# Designing a minibinder against a Vagococcus DUF5067 protein

A surface rich in loops and polar side chains poses a chemical problem: a binder must cover its scattered nonpolar groups while replacing the hydrogen bonds that the polar ones make with water. The site considered here, on a DUF5067 domain-containing protein from Vagococcus sp., is such a surface, and the binder is a helical protein of 75 residues. All structures are models, and every effect on binding is a computed estimate that has not been tested by experiment.

Target sequence: VVKDSESSYDSSKRVLKSPTFELTFLSAELKKDIDGNDSWYVYANIKNLSKESITPDSIWNAYLKFSDKEKSDEALYQQVLPKKDLDGSEYKTAIDNMSKEIKPNETMKVGVFYALPKDKSIFLSVINEDMTVFHTEELSIPFK

Starting binder sequence: MKNKKELLKILKKLLKLIYDQVPKELRPKLRENMKEELKKSGITSLQDVLKIFKEANKKESKLFKKYAEKKREEQ

Co-folded model of the target and the binder:
């Protein structure tokens, strides 16, 4: 029986802390995708606390799930930002960083662009190392 | 110590996390990639599973990037 996760989530500071990394949500904002559909963008910092390089998308996809219901089998889909919002922008840099390597003790800003549910309800599920959800909360978008 | 069956179960769960957030248009190609990942021999540790998961994330990222670039060109 796993009583305590090695990871923890501080809802007030929006910090996910594990033995190997610290992820802090910085902001989230509403935007339209390339087709004009309602979508949203979230920024975060990931600090590598380990002795080895880590990849943001491996951390993100293993520890975080966004969905339209508190208990859902599906995650929200990634969406395409239109070119006008991407070129030369912080959005492009953060999206590109998702597939890069973060060296030990370094911090990298990352970002993901998601579909917005029809009823605009967004739930964050935080997943521990044994693949179980240990925290769920409804998010109000936007935030800073 | 985890046996191969337990390791494959963990890998399937990790791959599903990638799959569930991909647009429908990309799911057929991603499903084929994941079948190939699940057929790999030599999985003897959790470290092997995490390495495969990291490679799967790289493949998904490339696939989505090409998809996004094509959509922007069609705009």
């Amino acid at each position: 029986v796993v009583k305590d996760s090695e990871s923890s989530y501080d809802s007030s500071k929006r910090v996910l802390k594990s033995p190997t990394f610290e992820l802090t949500f910085l902001s989230a904002e509403l935007k339209k995708d390339i087709d004009g559909n309602d979508s949203w963008y979230v920024y975060a910092n990931i600090k590598n606390l380990s002795k080895e390089s880590i990849t943001p998308d491996s951390i993100w996809n293993a520890y975080l799930k966004f969905s339209d219901k508190e208990k859902s089998d599906e995650a929200l889909y990634q969406q395409v930002l239109p070119k006008k919002d991407l070129d030369g922008s912080e959005y492009k840099t953060a999206i590109d960083n998702m597939s890069k390597e973060i060296k030990p003790n370094e911090t990298m800003k990352v970002g993901v662009f998601y579909a917005l549910p029809k009823d605009k309800s967004i739930f964050l599920s935080v997943i521990n190392e044994d693949m179980t959800v240990f925290h769920t909360e409804e998010l109000s978008i936007p935030f800073k | 110590m985890k046996n191969k069956k337990e390791l494959l179960k963990i890998l399937k769960k990790l791959l599903k996390l990638i799959y569930d957030q991909v647009p429908k248009e990309l799911r057929p190609k991603l499903r084929e990639n994941m079948k190939e990942e699940l057929k790999k021999s030599g999985i003897t540790s959790l470290q092997d599973v995490l390495k495969i998961f990291k490679e799967a994330n790289k493949k998904e990222s490339k696939l989505f990037k090409k998809y996004a670039e094509k959509k922007r060109e069609e705009q």

Mutations are always in the binder. Each variant is built from and compared with the reference, the best design so far, which is initially the starting binder.

Variant 1. V22A shortens a valine in the loop after helix 1, where it only grazes target Y77. Predicted binding is essentially unchanged, and the reference stays. Alanine grazes the same tyrosine, so there was probably little packing to lose.

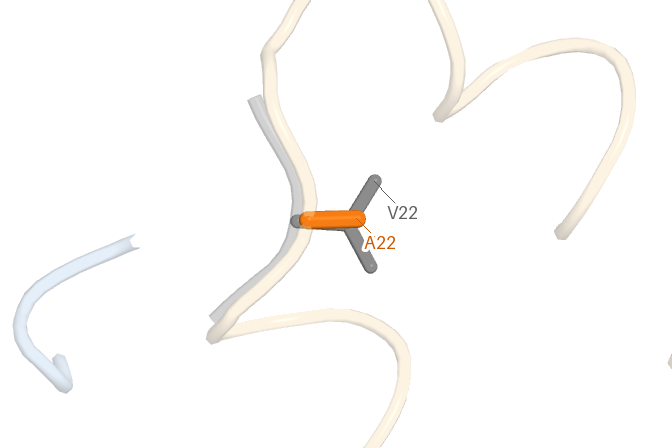
V22A, with no target residue near enough to draw; in the close-ups, old side chains are gray, new ones orange and target residues blue. These views use one predicted model apiece and draw its polar contacts as dashes; a bond that most other predictions lack is treated as absent in the text.

Variant 2. K71P replaces a helix 3 lysine that lies against target I34 and forms a salt bridge with target D35. The mutation is computed to be highly unfavorable and is discarded. No reliable binding pose emerges. Proline removes the charge and also lacks the backbone NH that a helix needs, so it may distort the end of helix 3.

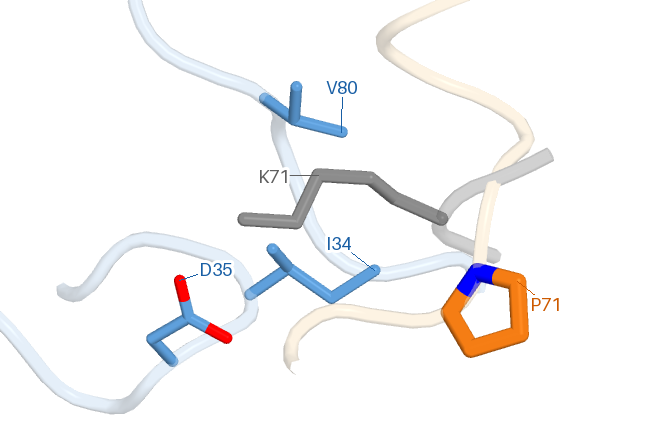
K71P laid onto the reference pose, beside target I34, D35 and V80.

Variant 3. K13I+D20N alters two helix 1 residues: K13 rests on target M131, and D20 sits near the like charge of target E74. Predicted binding is about the same, so neither mutation is kept. I13 still covers M131 and N20 hydrogen-bonds to the backbone of target D73, while binder L17 loses contact with M131. Any gains and losses may simply cancel.

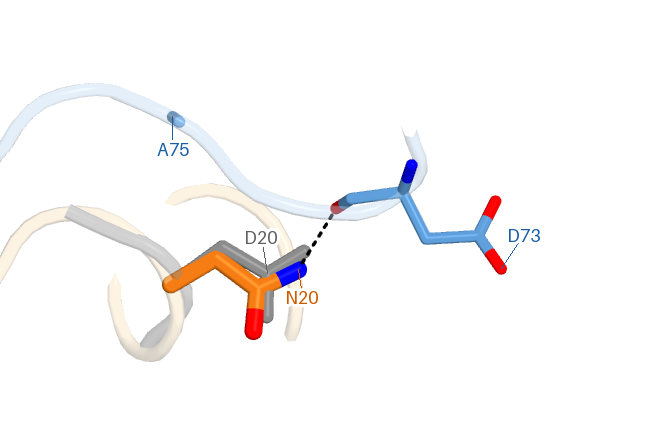
D20N with target D73 and A75.

Variant 4. Q21P+S61R changes a loop residue and a helix 3 residue. Q21 hydrogen-bonds to target N61 and, backbone to backbone, to target Q78, while S61 only brushes target D57 and S99. The pair is expected to enhance affinity and becomes the reference. P21 gives up the bond to N61 but keeps the backbone bond and packs against target A75. R61 forms a salt bridge with target D57, hydrogen-bonds to Q78 and lies along target M98. On helix 1, I10 takes over from L17 against target M131. Proline may stiffen the loop, and arginine reaches partners that serine cannot, but their contributions cannot be separated.

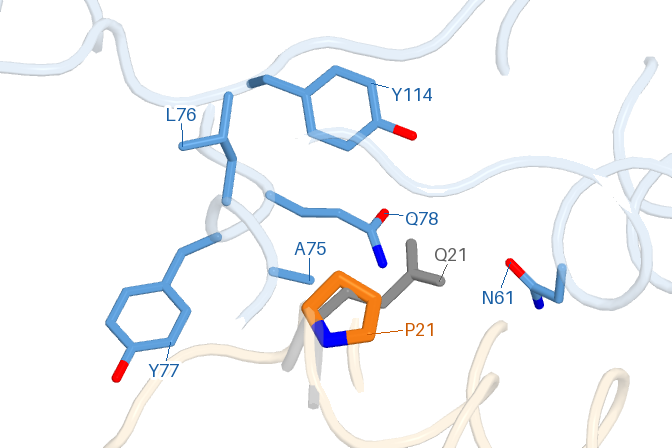
Q21P among target N61, A75, L76, Y77 and Q78.

Variant 5. K13D+R61L replaces the lysine on target M131 and the arginine that engages target D57, Q78 and M98. The modelled interaction gets weaker, and the reference is retained. D13 makes no lasting contact. L61 packs against target D57, M98 and S99 but can form neither of arginine's polar bonds. Helix 1 picks up other contacts, while binder P21 loses its backbone bond and K24 leaves target Y77. Either a short acid beside methionine or a hydrocarbon against aspartate could be responsible.

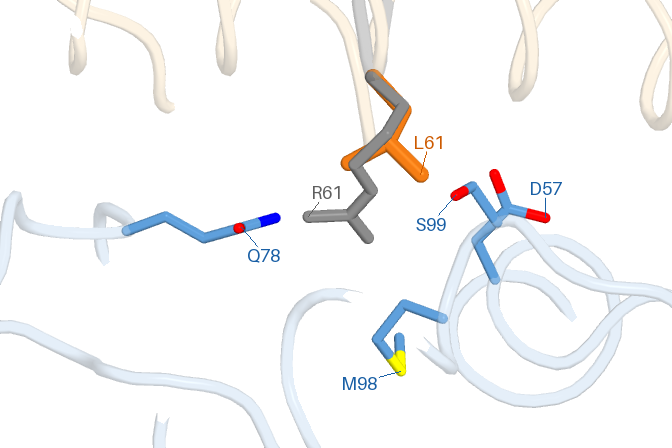
R61L with target D57, Q78, M98 and S99.

Variant 6. F53M+K54E changes neighbors on helix 3, where F53 covers target S58 and A62 and K54 pairs with target E101. This variant is predicted to bind worse and is set aside. Both new side chains merely skim S58. Ring packing and a salt bridge disappear together, and glutamate may also be repelled by E101, so either mutation could explain the result.

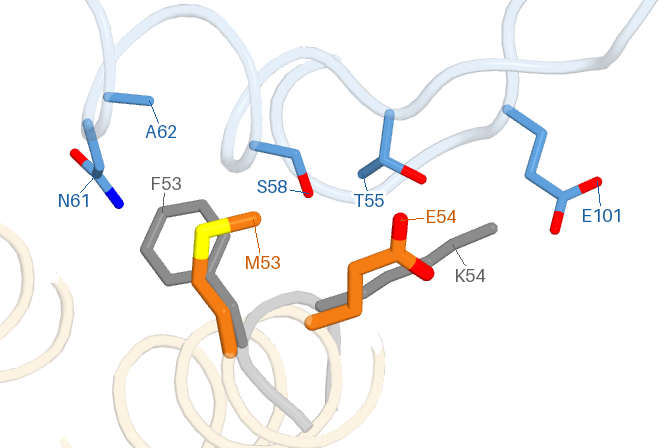
F53M+K54E near target T55, S58, N61, A62 and E101.

Variant 7. D20I replaces an aspartate that, in the current reference, lightly touches target D73, A75 and Y77. It is expected to reduce affinity and is not kept. I20 packs against target E74 and A75, and binder R27 gains a salt bridge with E74, but binder P21 loses its contact with A75. Since asparagine was tolerated in variant 3, a polar group may suit this acidic loop better than a branched hydrocarbon that competes with P21.

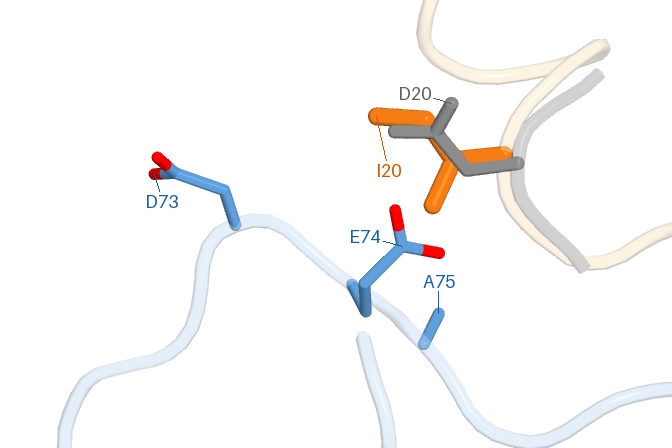
D20I beside target D73, E74 and A75.

Variant 8. F53L+E60Q replaces the ring over target S58 and A62 and neutralizes a helix 3 glutamate at the fringe of target Q78. Predicted binding is reduced, and the reference stands. L53 has no persistent target contact, Q60 remains peripheral, and the contacts around the binder's first loop rearrange. Leucine's shorter reach is a plausible cause, although E60Q may contribute.

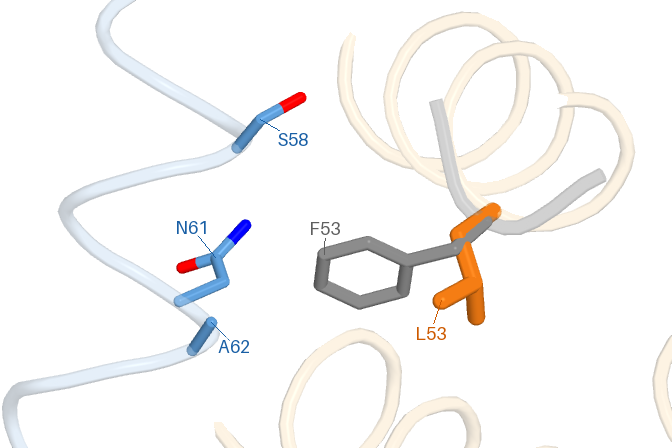
F53L with target S58, N61 and A62.

Variant 9. V22M lengthens the loop valine, which now grazes target Y77 and Q78. The modelled interaction gets stronger, and this variant becomes the reference, carrying Q21P and S61R with it. M22 touches the same two residues just as lightly, and binder R61 even loses its hydrogen bond to Q78. The contacts do not explain the gain.

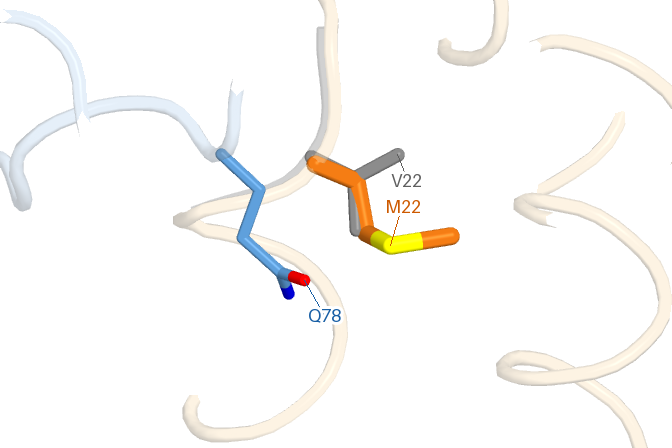
V22M near target Q78.

Variant 10. I10M+P21M replaces the helix 1 isoleucine on target M131 and the proline that meets target A75 and the Q78 backbone. The combination is computed to be unfavorable and is dropped. M10 only skims target E129 and M131. M21 keeps the backbone bond but packs against target N61 and Q78 instead of A75. Two constrained side chains have become flexible ones, which may loosen the fit at either position.

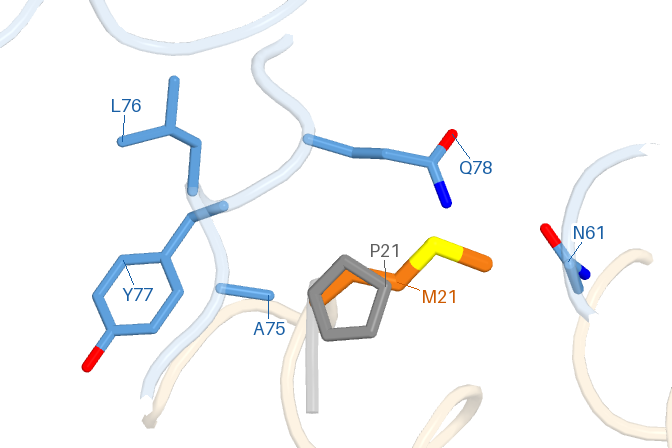
P21M among target N61, A75, L76, Y77 and Q78.

Variant 11. K13L+R27Q removes two positive charges, from the lysine on target M131 and from a helix 2 arginine at the edge of target Y77. Predicted binding hardly moves, so the reference stays. L13 covers M131, and Q27 remains marginal. Like isoleucine earlier, leucine suggests that position 13 contributes through its hydrocarbon, with no need for a positive charge.

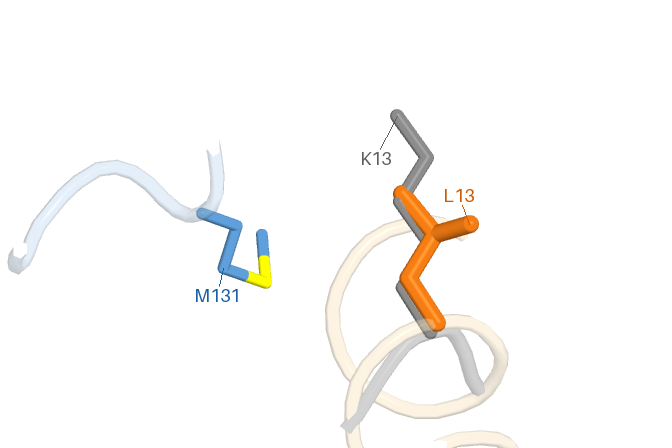
K13L beside target M131.

Variant 12. N57Q+A68L enlarges two helix 3 residues. Binder N57 packs against target D57 and hydrogen-bonds to target N61, while A68 sits against target V80. The variant is predicted to bind far worse and is discarded. The model finds no convincing pose. Both original residues fit directly against the target, so extra bulk at either could hold the helix away.

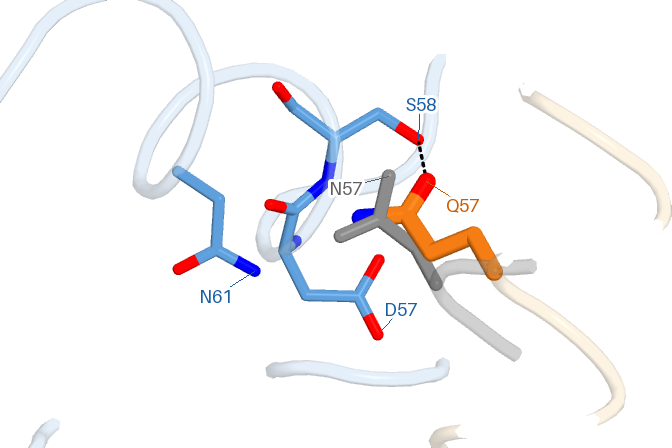
N57Q with target D57, S58 and N61.

Variant 13. E69D shortens a helix 3 glutamate that has no stable contact with the target. Predicted binding is effectively unchanged, and the mutation is not adopted. D69 also stays clear of the target, with only minor shifts around binder N57 and R61. Conserving the charge away from the interface presumably disturbs little.

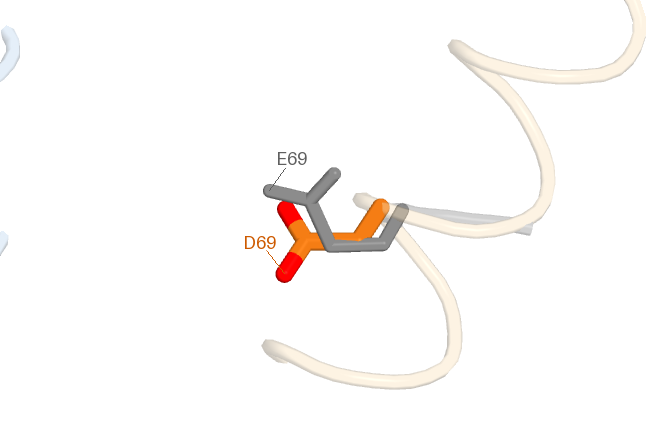
E69D, with no target residue near enough to draw.

Variant 14. Y67W+K71V changes the helix 3 tyrosine on target V80 and the lysine that meets target I34 and D35. The modelled interaction is about as strong as before, and the reference is retained. W67 still covers V80, and V71 packs against I34 without a salt bridge. That bridge thus appears dispensable, unless tryptophan compensates, which supports backbone distortion as the problem with proline in variant 2.

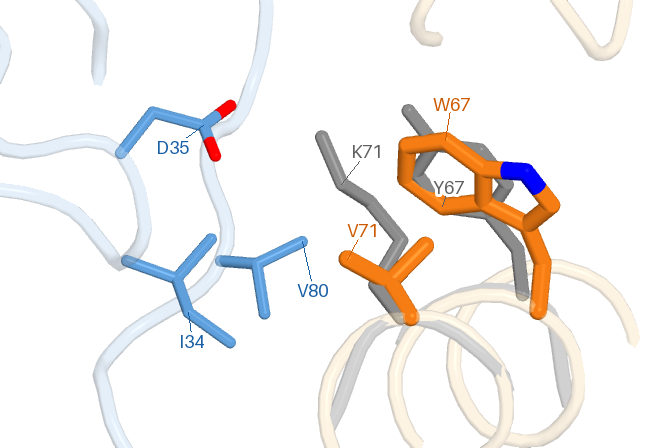
Y67W+K71V with target I34, D35 and V80.

Variant 15. L46M replaces a helix 3 leucine that makes no sustained target contact. The mutation is computed to be roughly neutral and is not carried forward. M46 likewise stays out of the interface, where one hydrophobic residue can probably stand in for another.

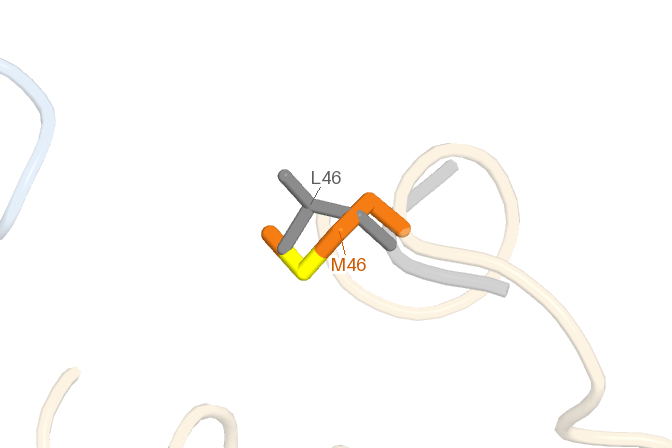
L46M, with no target residue within drawing range.

Variant 16. N57Q+F64D lengthens the asparagine that meets target D57 and N61 and puts an acid in place of the helix 3 ring on target Q78. Predicted binding is greatly reduced, and the variant is dropped. No dependable pose is found. N57Q is shared with variant 12, which makes it suspect, but it is never tested alone, and exchanging a packed ring for a charge could be damaging by itself.

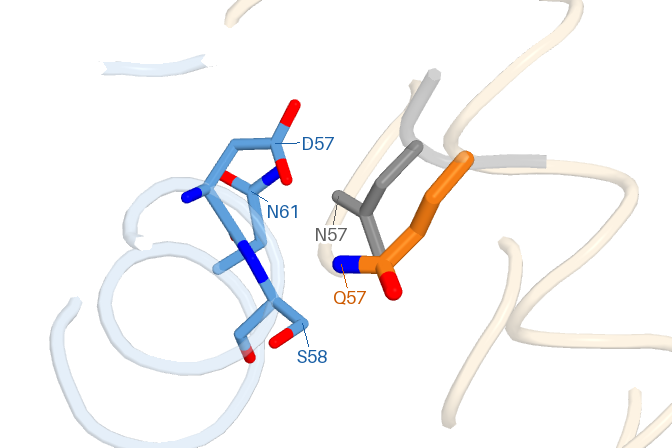
N57Q near target D57, S58 and N61.

Variant 17. K71R+R72W alters the end of helix 3. K71 meets target I34 and D35, while R72 packs among target I34, V80, K83 and L86 and hydrogen-bonds to the backbone of target L81. Predicted binding is much the same, so the reference stays. Both replacements preserve all these contacts. Tryptophan, like arginine, offers a broad flat group and an NH donor, which may matter more at position 72 than charge.

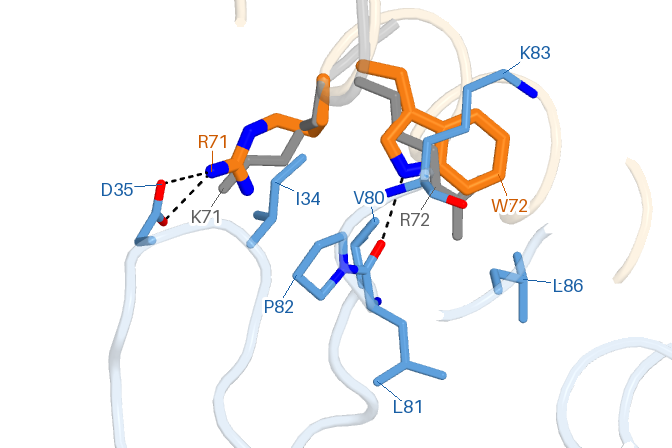
K71R+R72W among target I34, D35, V80, L81, K83 and L86.

Variant 18. F53M, now alone, replaces the ring that spans target S58, N61 and A62. It is expected to reduce affinity and is not kept. Of these three contacts, M53 retains only A62. This isolates a cost that variants 6 and 8 only suggested: a flat aromatic ring seems to cover this stretch of target helix better than an aliphatic chain.

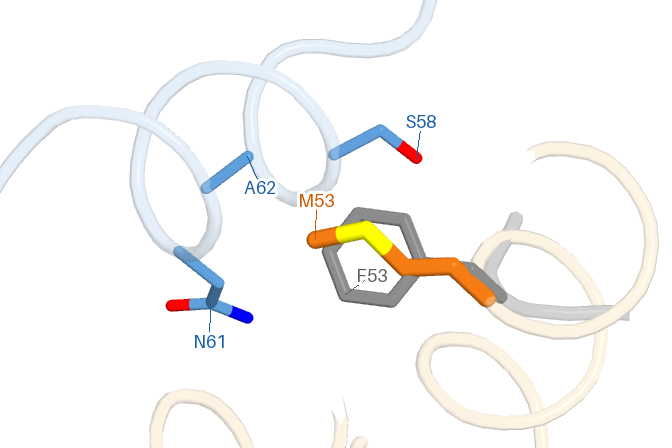
F53M with target S58, N61 and A62.

Variant 19. P21K replaces the loop proline that packs against target A75 and bonds to the Q78 backbone. The variant is predicted to bind worse, and the reference stands. K21 keeps the backbone bond and hydrogen-bonds to target N61, much as the original glutamine did, but no longer packs against A75. Glutamine, methionine and lysine all preserve the backbone bond, so proline's advantage probably lies in its rigidity or its fit against A75.

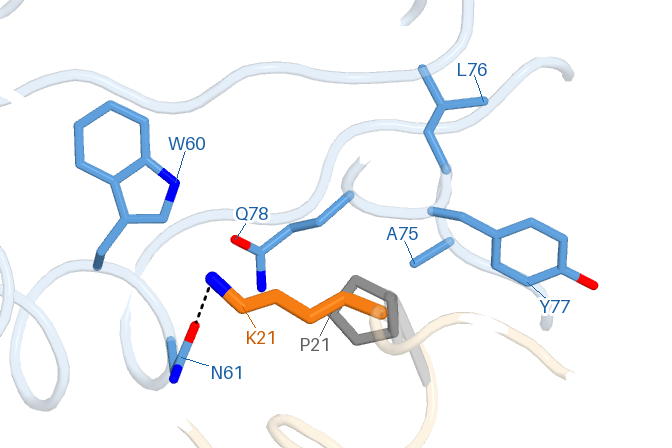
P21K among target W60, N61, A75, Y77 and Q78.

The best design overall is variant 9, which carries Q21P+V22M+S61R. It is predicted to bind better than the starting binder, and its interface is modelled with confidence.

Final binder sequence: MKNKKELLKILKKLLKLIYDPMPKELRPKLRENMKEELKKSGITSLQDVLKIFKEANKKERKLFKKYAEKKREEQ

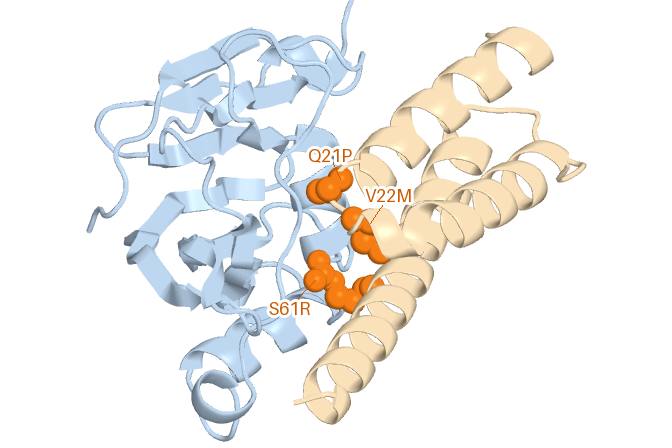
The final complex, with the target pale blue, the binder pale orange and the side chains that differ from the start as orange spheres.

The predictions favor a binder that lays helix 3 across this site with aromatic packing and well-placed polar groups. They support phenylalanine at 53 over target S58, N61 and A62. On evidence from paired mutations, they also favor asparagine at 57 beside target N61, and basic residues at 54 and 61 opposite target E101 and D57. Binder K65 adds a salt bridge to target D96 in the final model. Further along, F64 covers target Q78, while an aromatic residue at 67 and a small one at 68 meet target V80. Position 71 accepts lysine, arginine or valine against target I34, and position 72 accepts either of two large hydrogen-bond donors, arginine or tryptophan.

Elsewhere, the models favor hydrocarbon at 10, 13 and 14 around target M131, a polar residue at 20, proline at 21 against target A75 and, for reasons that remain unclear, methionine at 22. They argue against proline at 71, isoleucine at 20, aliphatic residues at 53 and long flexible chains at 21. With less certainty about the individual mutations, they also warn against added bulk at 57 or 68 and acids at 13, 54 or 64.